# Side-chain swaps in a nanobody against a bacterial protein-tyrosine-phosphatase

The target was a bacterial protein-tyrosine-phosphatase: MESLFIMHPFDILNLDNGARLIFTPCPGTKEASLQASLKTLQAAGADAVVTMMPDAELSEFKADSLPAECAALGLAWFQLPVEDDCAPEAPFAAAFANHKADLLARLAAGQTLAIHCRGGSGRTGLMAAILLLEAGYAPTQVKSLVQGLRPKALTLAPHVHYLNTHYSFAG

The starting nanobody, numbered sequentially rather than by an antibody scheme, was: EVQLVESGGGLVQAGGSLRLSCAASGSSIINYFMGWYRQAPGKQRVVVASIFTPGLIEYSNSVKGRFTISRDNAKNTVYLQMNSLKPEDTAVYYCWLRYNRDKNYWGQGTQVTVSS

The two are predicted to dock like this:
């Protein structure tokens, strides 16, 4: 019988100034509980958690307590909701308008942001790309960095269209 | 293009100790999970221990209290101190590095044989 580690998985993208982006699936949806997942991300160095899942999706995966659990651990929590397999829409635009300055200031200060969706690839990679583009990274560099951790990120047509429209990503 | 090279395996009597080393090249190990798996004859490869930082370590239940994983980032090396060895610890021990969700690197393995 095989022994398995149940620690919540994550991968780290290191930035030039020492800031980090952690790519991770939804806390509590793998082997570890939600609390244990967040403790793992905190121990890995996360200062904030960025959730790409709308409220209904959080409820579906029993992660409604994410804001309270983050607060209990001293982790800042941000929600920038994007429907699965869709482009960012009005809910994302409103949330990003409210949180963009804070998120970018945290990255400029060398902080670590843990970004998740359900699976930790598509919407997570999209959010990472948006933050890097807002921070002034060139599109080719952004693609290389994000796809280096998640090769299939930034390939879904609605995500690519959004990036091309809002950030001239294709050039 | 990360390469992992294990050393320190061998034959030891039950109750004895061994220290395994895993030297990494091709990349710094500082921001990656590393660890040890083992494969006993006729069995599946199973996790033994993993480490990211000294505060983020996991052990399988069968080795907890007897084995200690550590890392030396300056030497780009991970260690497994194995104490109170038992015949059931006999296996090929593999060093492991998690590069990302889709890519892991493995060493070629080092044999540990514990005689009664």
């Amino acid at each position: 019988m095989e022994s398995l580690f149940i620690m919540h998985p994550f991968d780290i993208l290191n930035l030039d100034n020492g800031a980090r982006l952690i790519f991770t699936p939804c806390p509590g949806t793998k082997e570890a509980s939600l609390q244990a997942s967040l403790k793992t991300l905190q121990a890995a160095g996360a200062d904030a958690v960025v959730t790409m899942m709308p409220d209904a999706e959080l409820s579906e995966f029993k992660a409604d307590s994410l804001p309270a659990e983050c607060a209990a651990l001293g982790l800042a929590w941000f929600q920038l909701p994007v429907e699965d397999d869709c482009a960012p829409e009005a809910p994302f635009a409103a949330a990003f308008a409210n949180h963009k300055a804070d998120l970018l200031a945290r990255l400029a200060a060398g902080q670590t942001l843990a970004i998740h969706c359900r699976g930790g690839s598509g919407r997570t990679g999209l959010m990472a790309a948006i933050l890097l583009l807002e921070a002034g990274y060139a599109p080719t560099q952004v693609k290389s960095l994000v796809q280096g951790l998640r090769p299939k990120a930034l390939t879904l047509a609605p995500h690519v269209h959004y990036l091309n429209t809002h950030y001239s990503f294709a050039g | 293009e990360v390469q992992l090279v294990e050393s320190g395996g061998g034959l030891v009597q039950a109750g004895g100790s061994l220290r395994l080393s895993c030297a990494a090249s091709g990349s710094s190990i500082i921001n990656y999970f590393m660890g040890w798996y083992r494969q006993a004859p006729g069995k599946q490869r199973v996790v033994v221990a993993s480490i990211f930082t000294p505060g983020l370590i996991e052990y399988s239940n069968s080795v907890k209290g007897r084995f200690t994983i550590s890392r030396d980032n300056a030497k780009n090396t991970v260690y497994l101190q194995m104490n109170s060895l038992k015949p059931e610890d006999t296996a090929v021990y593999y060093c492991w590095l998690r590069y990302n969700r889709d890519k892991n690197y493995w060493g070629q393995g080092t044999q540990v044989t514990v005689s009664s």

All structures and binding effects described here were computed, not measured.

## Step 1: E58N/R101L

Pairing E58N in CDR2 with R101L in CDR3 gave a poorer predicted binder than the starting design. Each swap removed a charge, but neither design could be placed reliably on the target, so no contacts explained the loss.

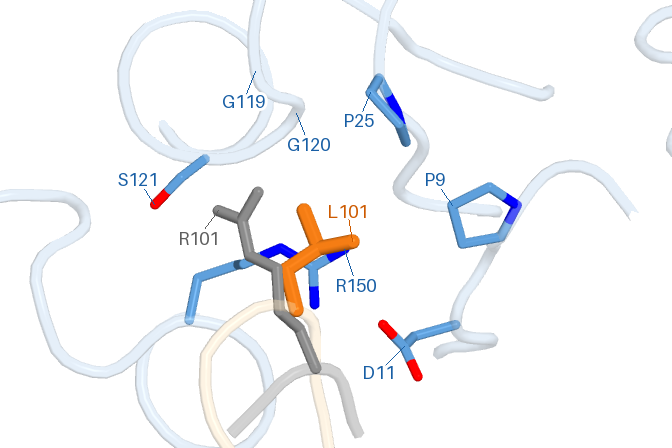
R101L near target Asp11, Gly119 and Arg150, with the old side chain in gray, the new in orange and target residues in blue. Dashes in these pictures mark polar contacts in a single prediction; only those that persist from model to model count as bonds in the text.

## Step 2: T53G/Y99F

With T53G in CDR2 and Y99F in CDR3, predicted binding was weaker. One swap deleted a side chain and the other a hydroxyl. The binding mode stayed uncertain, and the starting design remained the incumbent.

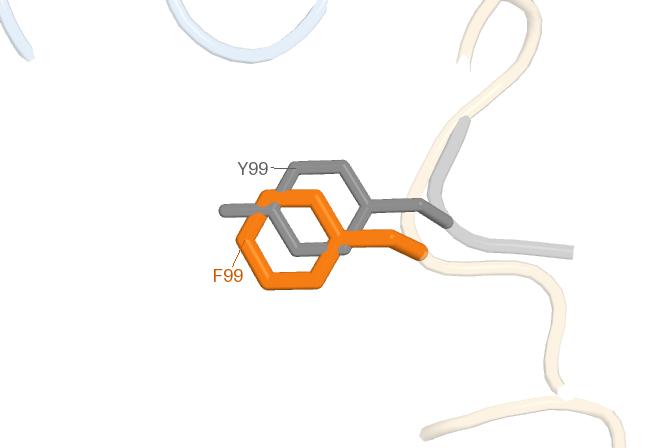
Y99F, with no target residue near enough to be drawn.

## Step 3: S50Y

S50Y, which put a large aromatic ring into CDR2, weakened predicted binding. Its bulk may have been unwelcome, although there was no trustworthy pose in which to check.

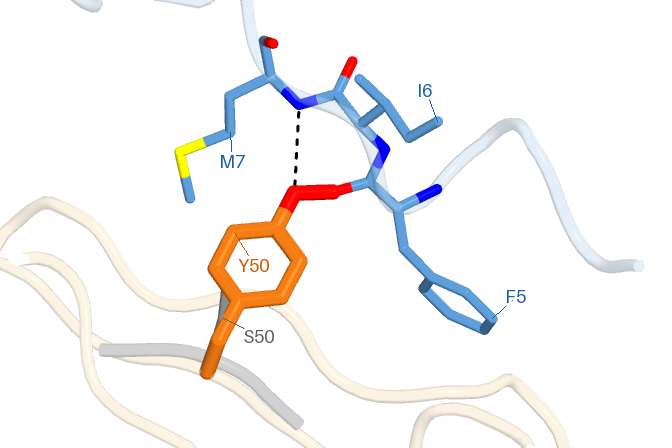
S50Y beside target Phe5, Ile6 and Met7.

## Step 4: T53N

The CDR2 swap T53N produced a better predicted binder, which became the incumbent. The nanobody now had a defined pose, in which its Asn53 hydrogen-bonded to the backbone of Ala43 in a target helix. Asparagine's amide extends farther than threonine's hydroxyl, which may have brought that backbone within reach.

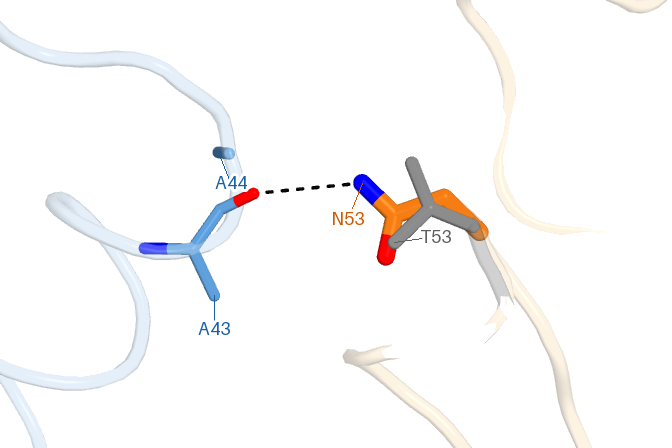
T53N beside target Ala43 and Ala44.

## Step 5: N100T/K103R

Two CDR3 swaps, N100T/K103R, strengthened predicted binding and were both kept. Binder Asn100 had only grazed target Asp11, Gly148 and Leu149, whereas Thr100 rested against Leu149, a plausible partner for its methyl group. Binder Arg101 also gained a backbone hydrogen bond to target Asp11. Position 103 made no lasting contact in either form, so Thr100 seemed the likelier contributor, though it was not tested alone.

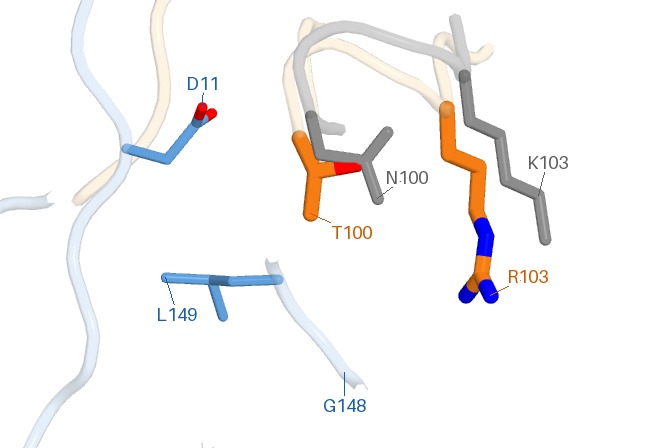
N100T/K103R with target Asp11, Gly148 and Leu149.

## Step 6: F52L/R98K

Combining F52L in CDR2 with R98K in CDR3 made predicted binding far weaker. The incumbent's Phe52 lay against a hydrophobic patch of target Phe10, Ile12 and Ala44, while its Arg98 formed a salt bridge with target Asp11 and a hydrogen bond to the Phe10 backbone. The variant had no reliable pose, and either swap could have been responsible.

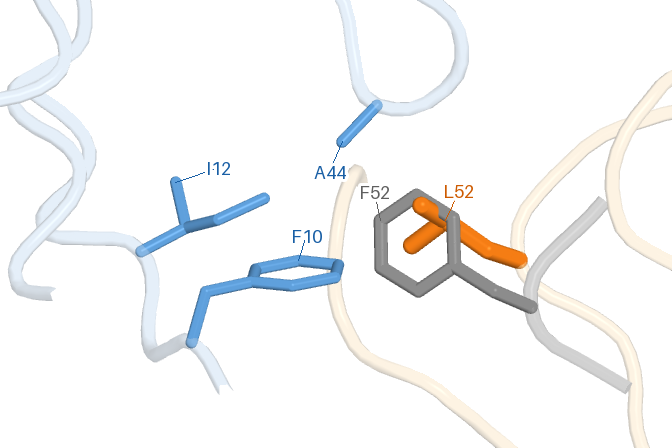
F52L with target Phe10, Ile12 and Ala44.

## Step 7: G55A/R98K

G55A/R98K was a better predicted binder and replaced the incumbent. Binder Lys98 preserved arginine's interactions with target Asp11 and Phe10. In CDR2, Ala55 brushed target Ala43, where glycine had made no consistent contact. The gain could not be assigned to either swap, but the tolerance of lysine here pointed to F52L as the trouble in step 6.

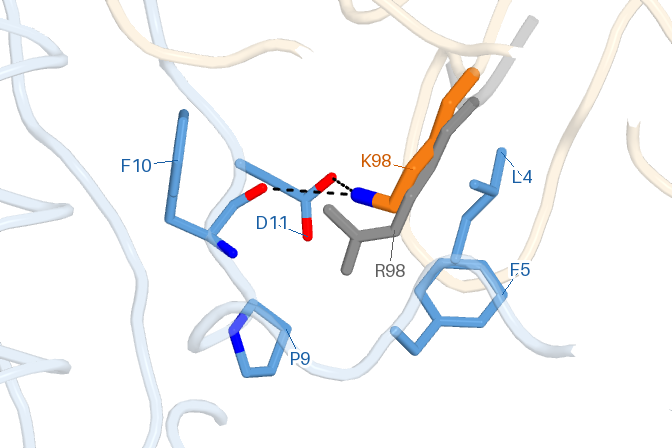
R98K among target residues including Phe10 and Asp11.

## Step 8: S50D

Predicted binding was essentially unchanged by S50D, and the incumbent stood. Binder Ser50 had lightly touched target Leu4, while Asp50 leaned on target Phe5. The cost of holding a charge beside a nonpolar ring may have cancelled the benefit of closer contact.

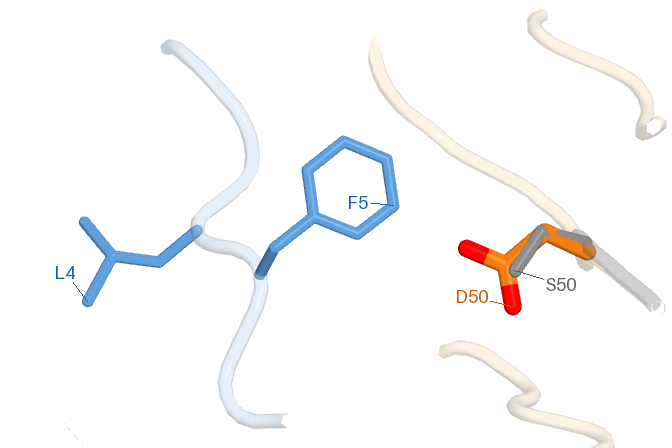
S50D next to target Leu4 and Phe5.

## Step 9: N53S/R101I

N53S/R101I yielded a far poorer predicted binder, with no dependable placement. The incumbent's Arg101 had hydrogen-bonded to target Asp11 through its own backbone, bonded to the backbone of target Gly119, and lain against target Arg150 despite their like charges. Isoleucine lacks arginine's reach and polar tip, while serine at binder position 53 may have fallen short of target Ala43.

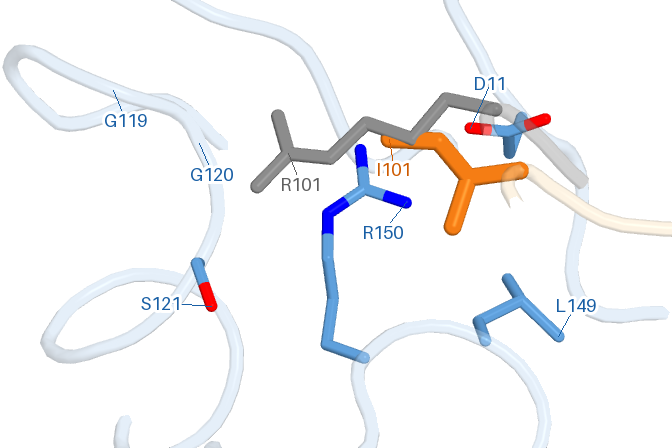
R101I near target Asp11, Gly119 and Arg150.

## Step 10: N31W/N53D

After N31W in CDR1 and N53D in CDR2, predicted binding was much weaker and the pose uncertain. Binder Asn31 had nestled against target Ile12 and Asn14, hydrogen-bonding to Asn14 and Arg20, and tryptophan was perhaps too large for that niche. Aspartate at binder position 53, unlike asparagine, had no side-chain donor to offer a backbone carbonyl.

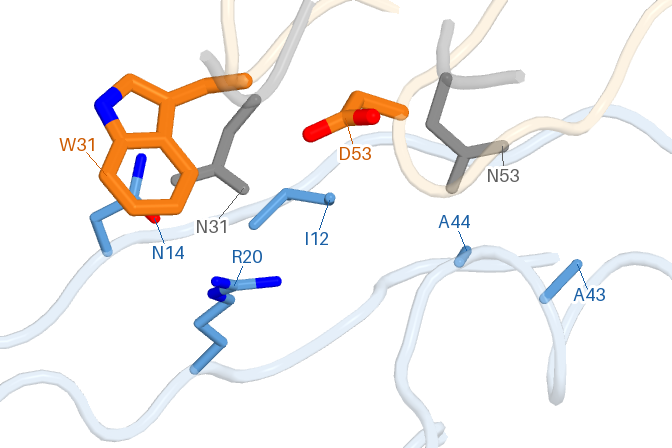
N31W/N53D with target Ile12, Asn14, Arg20, Ala43 and Ala44.

## Step 11: F52W/R101K

The conservative pair F52W/R101K sharply weakened predicted binding and left no convincing pose. Tryptophan may have crowded the patch around target Phe10, and lysine may have failed to reproduce arginine's contacts with target Gly119 and Arg150. Keeping an aromatic ring and a positive charge was not enough.

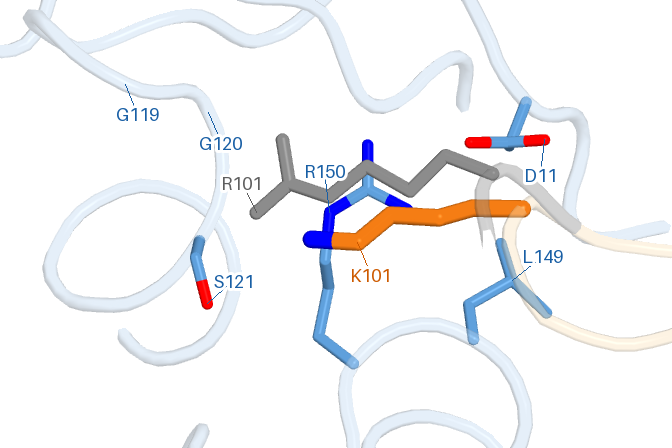
R101K alongside target Asp11, Gly119 and Arg150.

## Step 12: F52I/R101F

F52I/R101F was a much poorer predicted binder, and its orientation was unresolved. Isoleucine took away the flat ring that had met target Phe10, Ile12 and Ala44. Phenylalanine at binder position 101 had no side-chain donor for the backbone of target Gly119. Either loss might have sufficed.

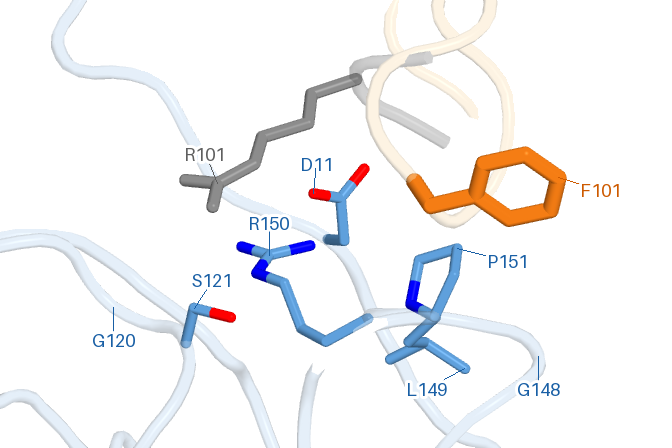
R101F near target Asp11, Gly120 and Arg150.

## Step 13: F52D/K98R

When F52D accompanied the reversion K98R, predicted binding became far weaker, without a credible pose. Binder Arg98 had earlier made the same contacts as Lys98, so suspicion fell mainly on Asp52, which would have brought a charge to the target's hydrophobic patch.

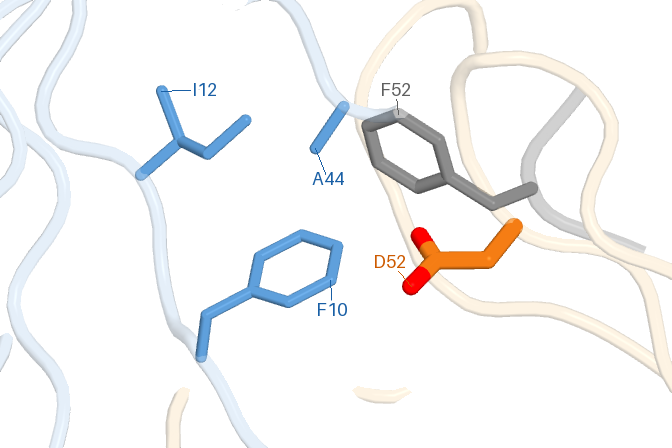
F52D laid onto the earlier design's pose, with target Phe10, Ile12 and Ala44.

## Step 14: Y32L/F52N

Y32L in CDR1, together with F52N, gave a far poorer predicted binder that could not be positioned with confidence. Binder Tyr32 had no persistent target contact. The likelier cause was therefore the exchange of the nonpolar ring at position 52 for a small polar amide.

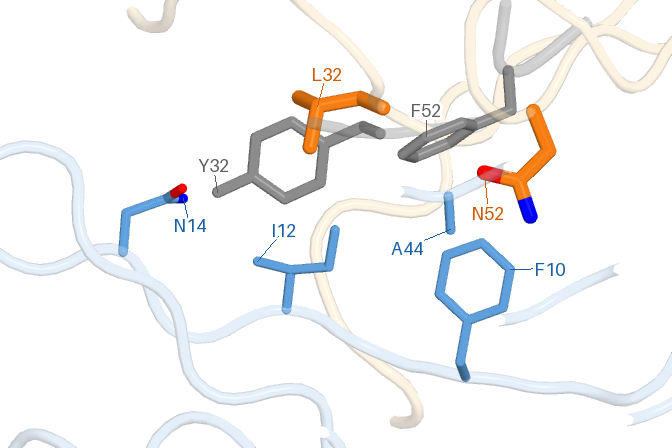
Y32L/F52N overlaid on the earlier design's pose, with target Phe10, Ile12, Asn14 and Ala44.

## Step 15: N31H/L56R

With N31H/L56R, predicted binding was much weaker and no clear pose emerged. Leu56 in CDR2 had sat among target Met7, Phe10, Thr40, Ala43 and Ala44, a largely nonpolar surface probably ill suited to arginine. Histidine at binder position 31 may also have disturbed the hydrogen bonds to target Asn14 and Arg20.

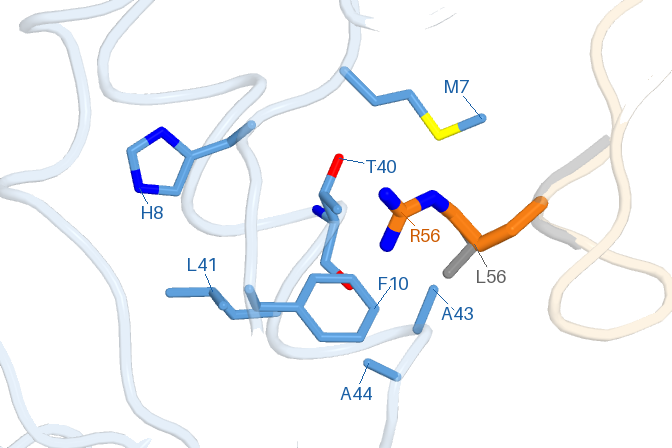
L56R laid onto the earlier design's pose, near target Met7, Phe10, Thr40, Ala43 and Ala44.

## Step 16: Y32K/F33V

The adjacent CDR1 swaps Y32K/F33V made predicted binding stronger and were carried forward. Neither tyrosine nor lysine at position 32 engaged the target steadily. Binder Phe33 had pressed against target Met7 and Phe10, whereas Val33 only skimmed Phe10. The contacts thus did not explain the gain.

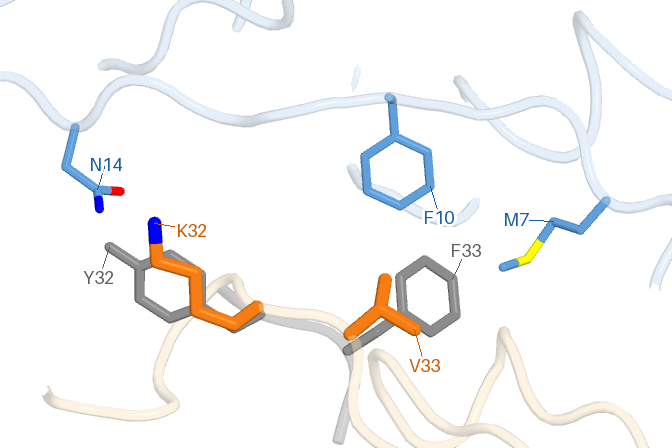
Y32K/F33V with target Met7, Phe10 and Asn14.

## Step 17: K98Y

K98Y in CDR3 resulted in a poorer predicted binder. Tyr98 lay against target Asp11 and hydrogen-bonded to it, but lysine's salt bridge and its bond to the target Phe10 backbone were gone. Binder Arg101 also lost its backbone bond to Asp11. A neutral hydrogen bond was apparently no substitute for a positive charge here.

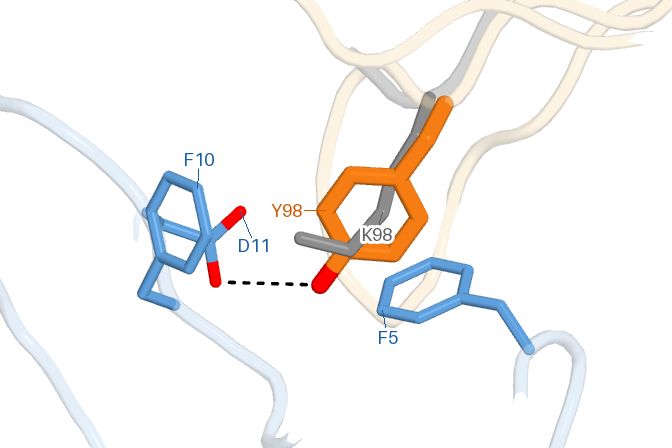
K98Y beside target Phe5, Phe10 and Asp11.

## The design carrying Y32K/F33V/T53N/G55A/R98K/N100T/K103R

The incumbent from step 16 was the best design overall and a far better predicted binder than the start, with an interface modelled at moderate confidence.

Its sequence was: EVQLVESGGGLVQAGGSLRLSCAASGSSIINKVMGWYRQAPGKQRVVVASIFNPALIEYSNSVKGRFTISRDNAKNTVYLQMNSLKPEDTAVYYCWLKYTRDRNYWGQGTQVTVSS

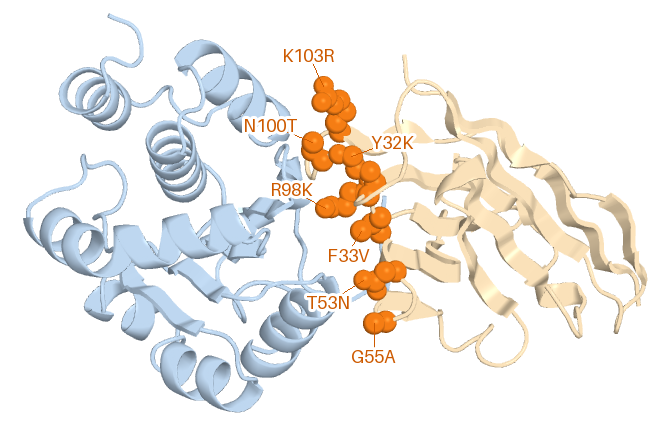
The whole final complex, with the target pale blue, the binder pale orange and side chains that differ from the start as orange spheres.

The predictions favored a nonpolar center, with binder Phe52 and Leu56 covering the surface around target Phe10 and Ala44. Nearby, binder Ser50, Glu58 and the framework residue Val47 lay along the target's N-terminal loop, each touching its Phe5.

Around this center, the models preferred specific polar partners. Binder Asn31 offered an amide to target Asn14 and Arg20, and binder Asn53 reached the backbone of target Ala43. In CDR3, a positive side chain at 98 paired with target Asp11, the compact Thr100 met target Leu149, and Arg101 spanned target Asp11, Gly119 and Arg150. Single swaps supported asparagine over threonine at 53 and lysine over tyrosine at 98.

The predictions argued against tyrosine at binder position 50, losing the charge at 98, and replacing Asn31, Phe52, Asn53, Leu56 or Arg101. Those five residues were replaced only in paired swaps, so their individual importance remained an inference. The most repeated warning concerned Phe52 and Arg101: every variant lacking either was a poorer predicted binder, even when the substitute was chemically similar.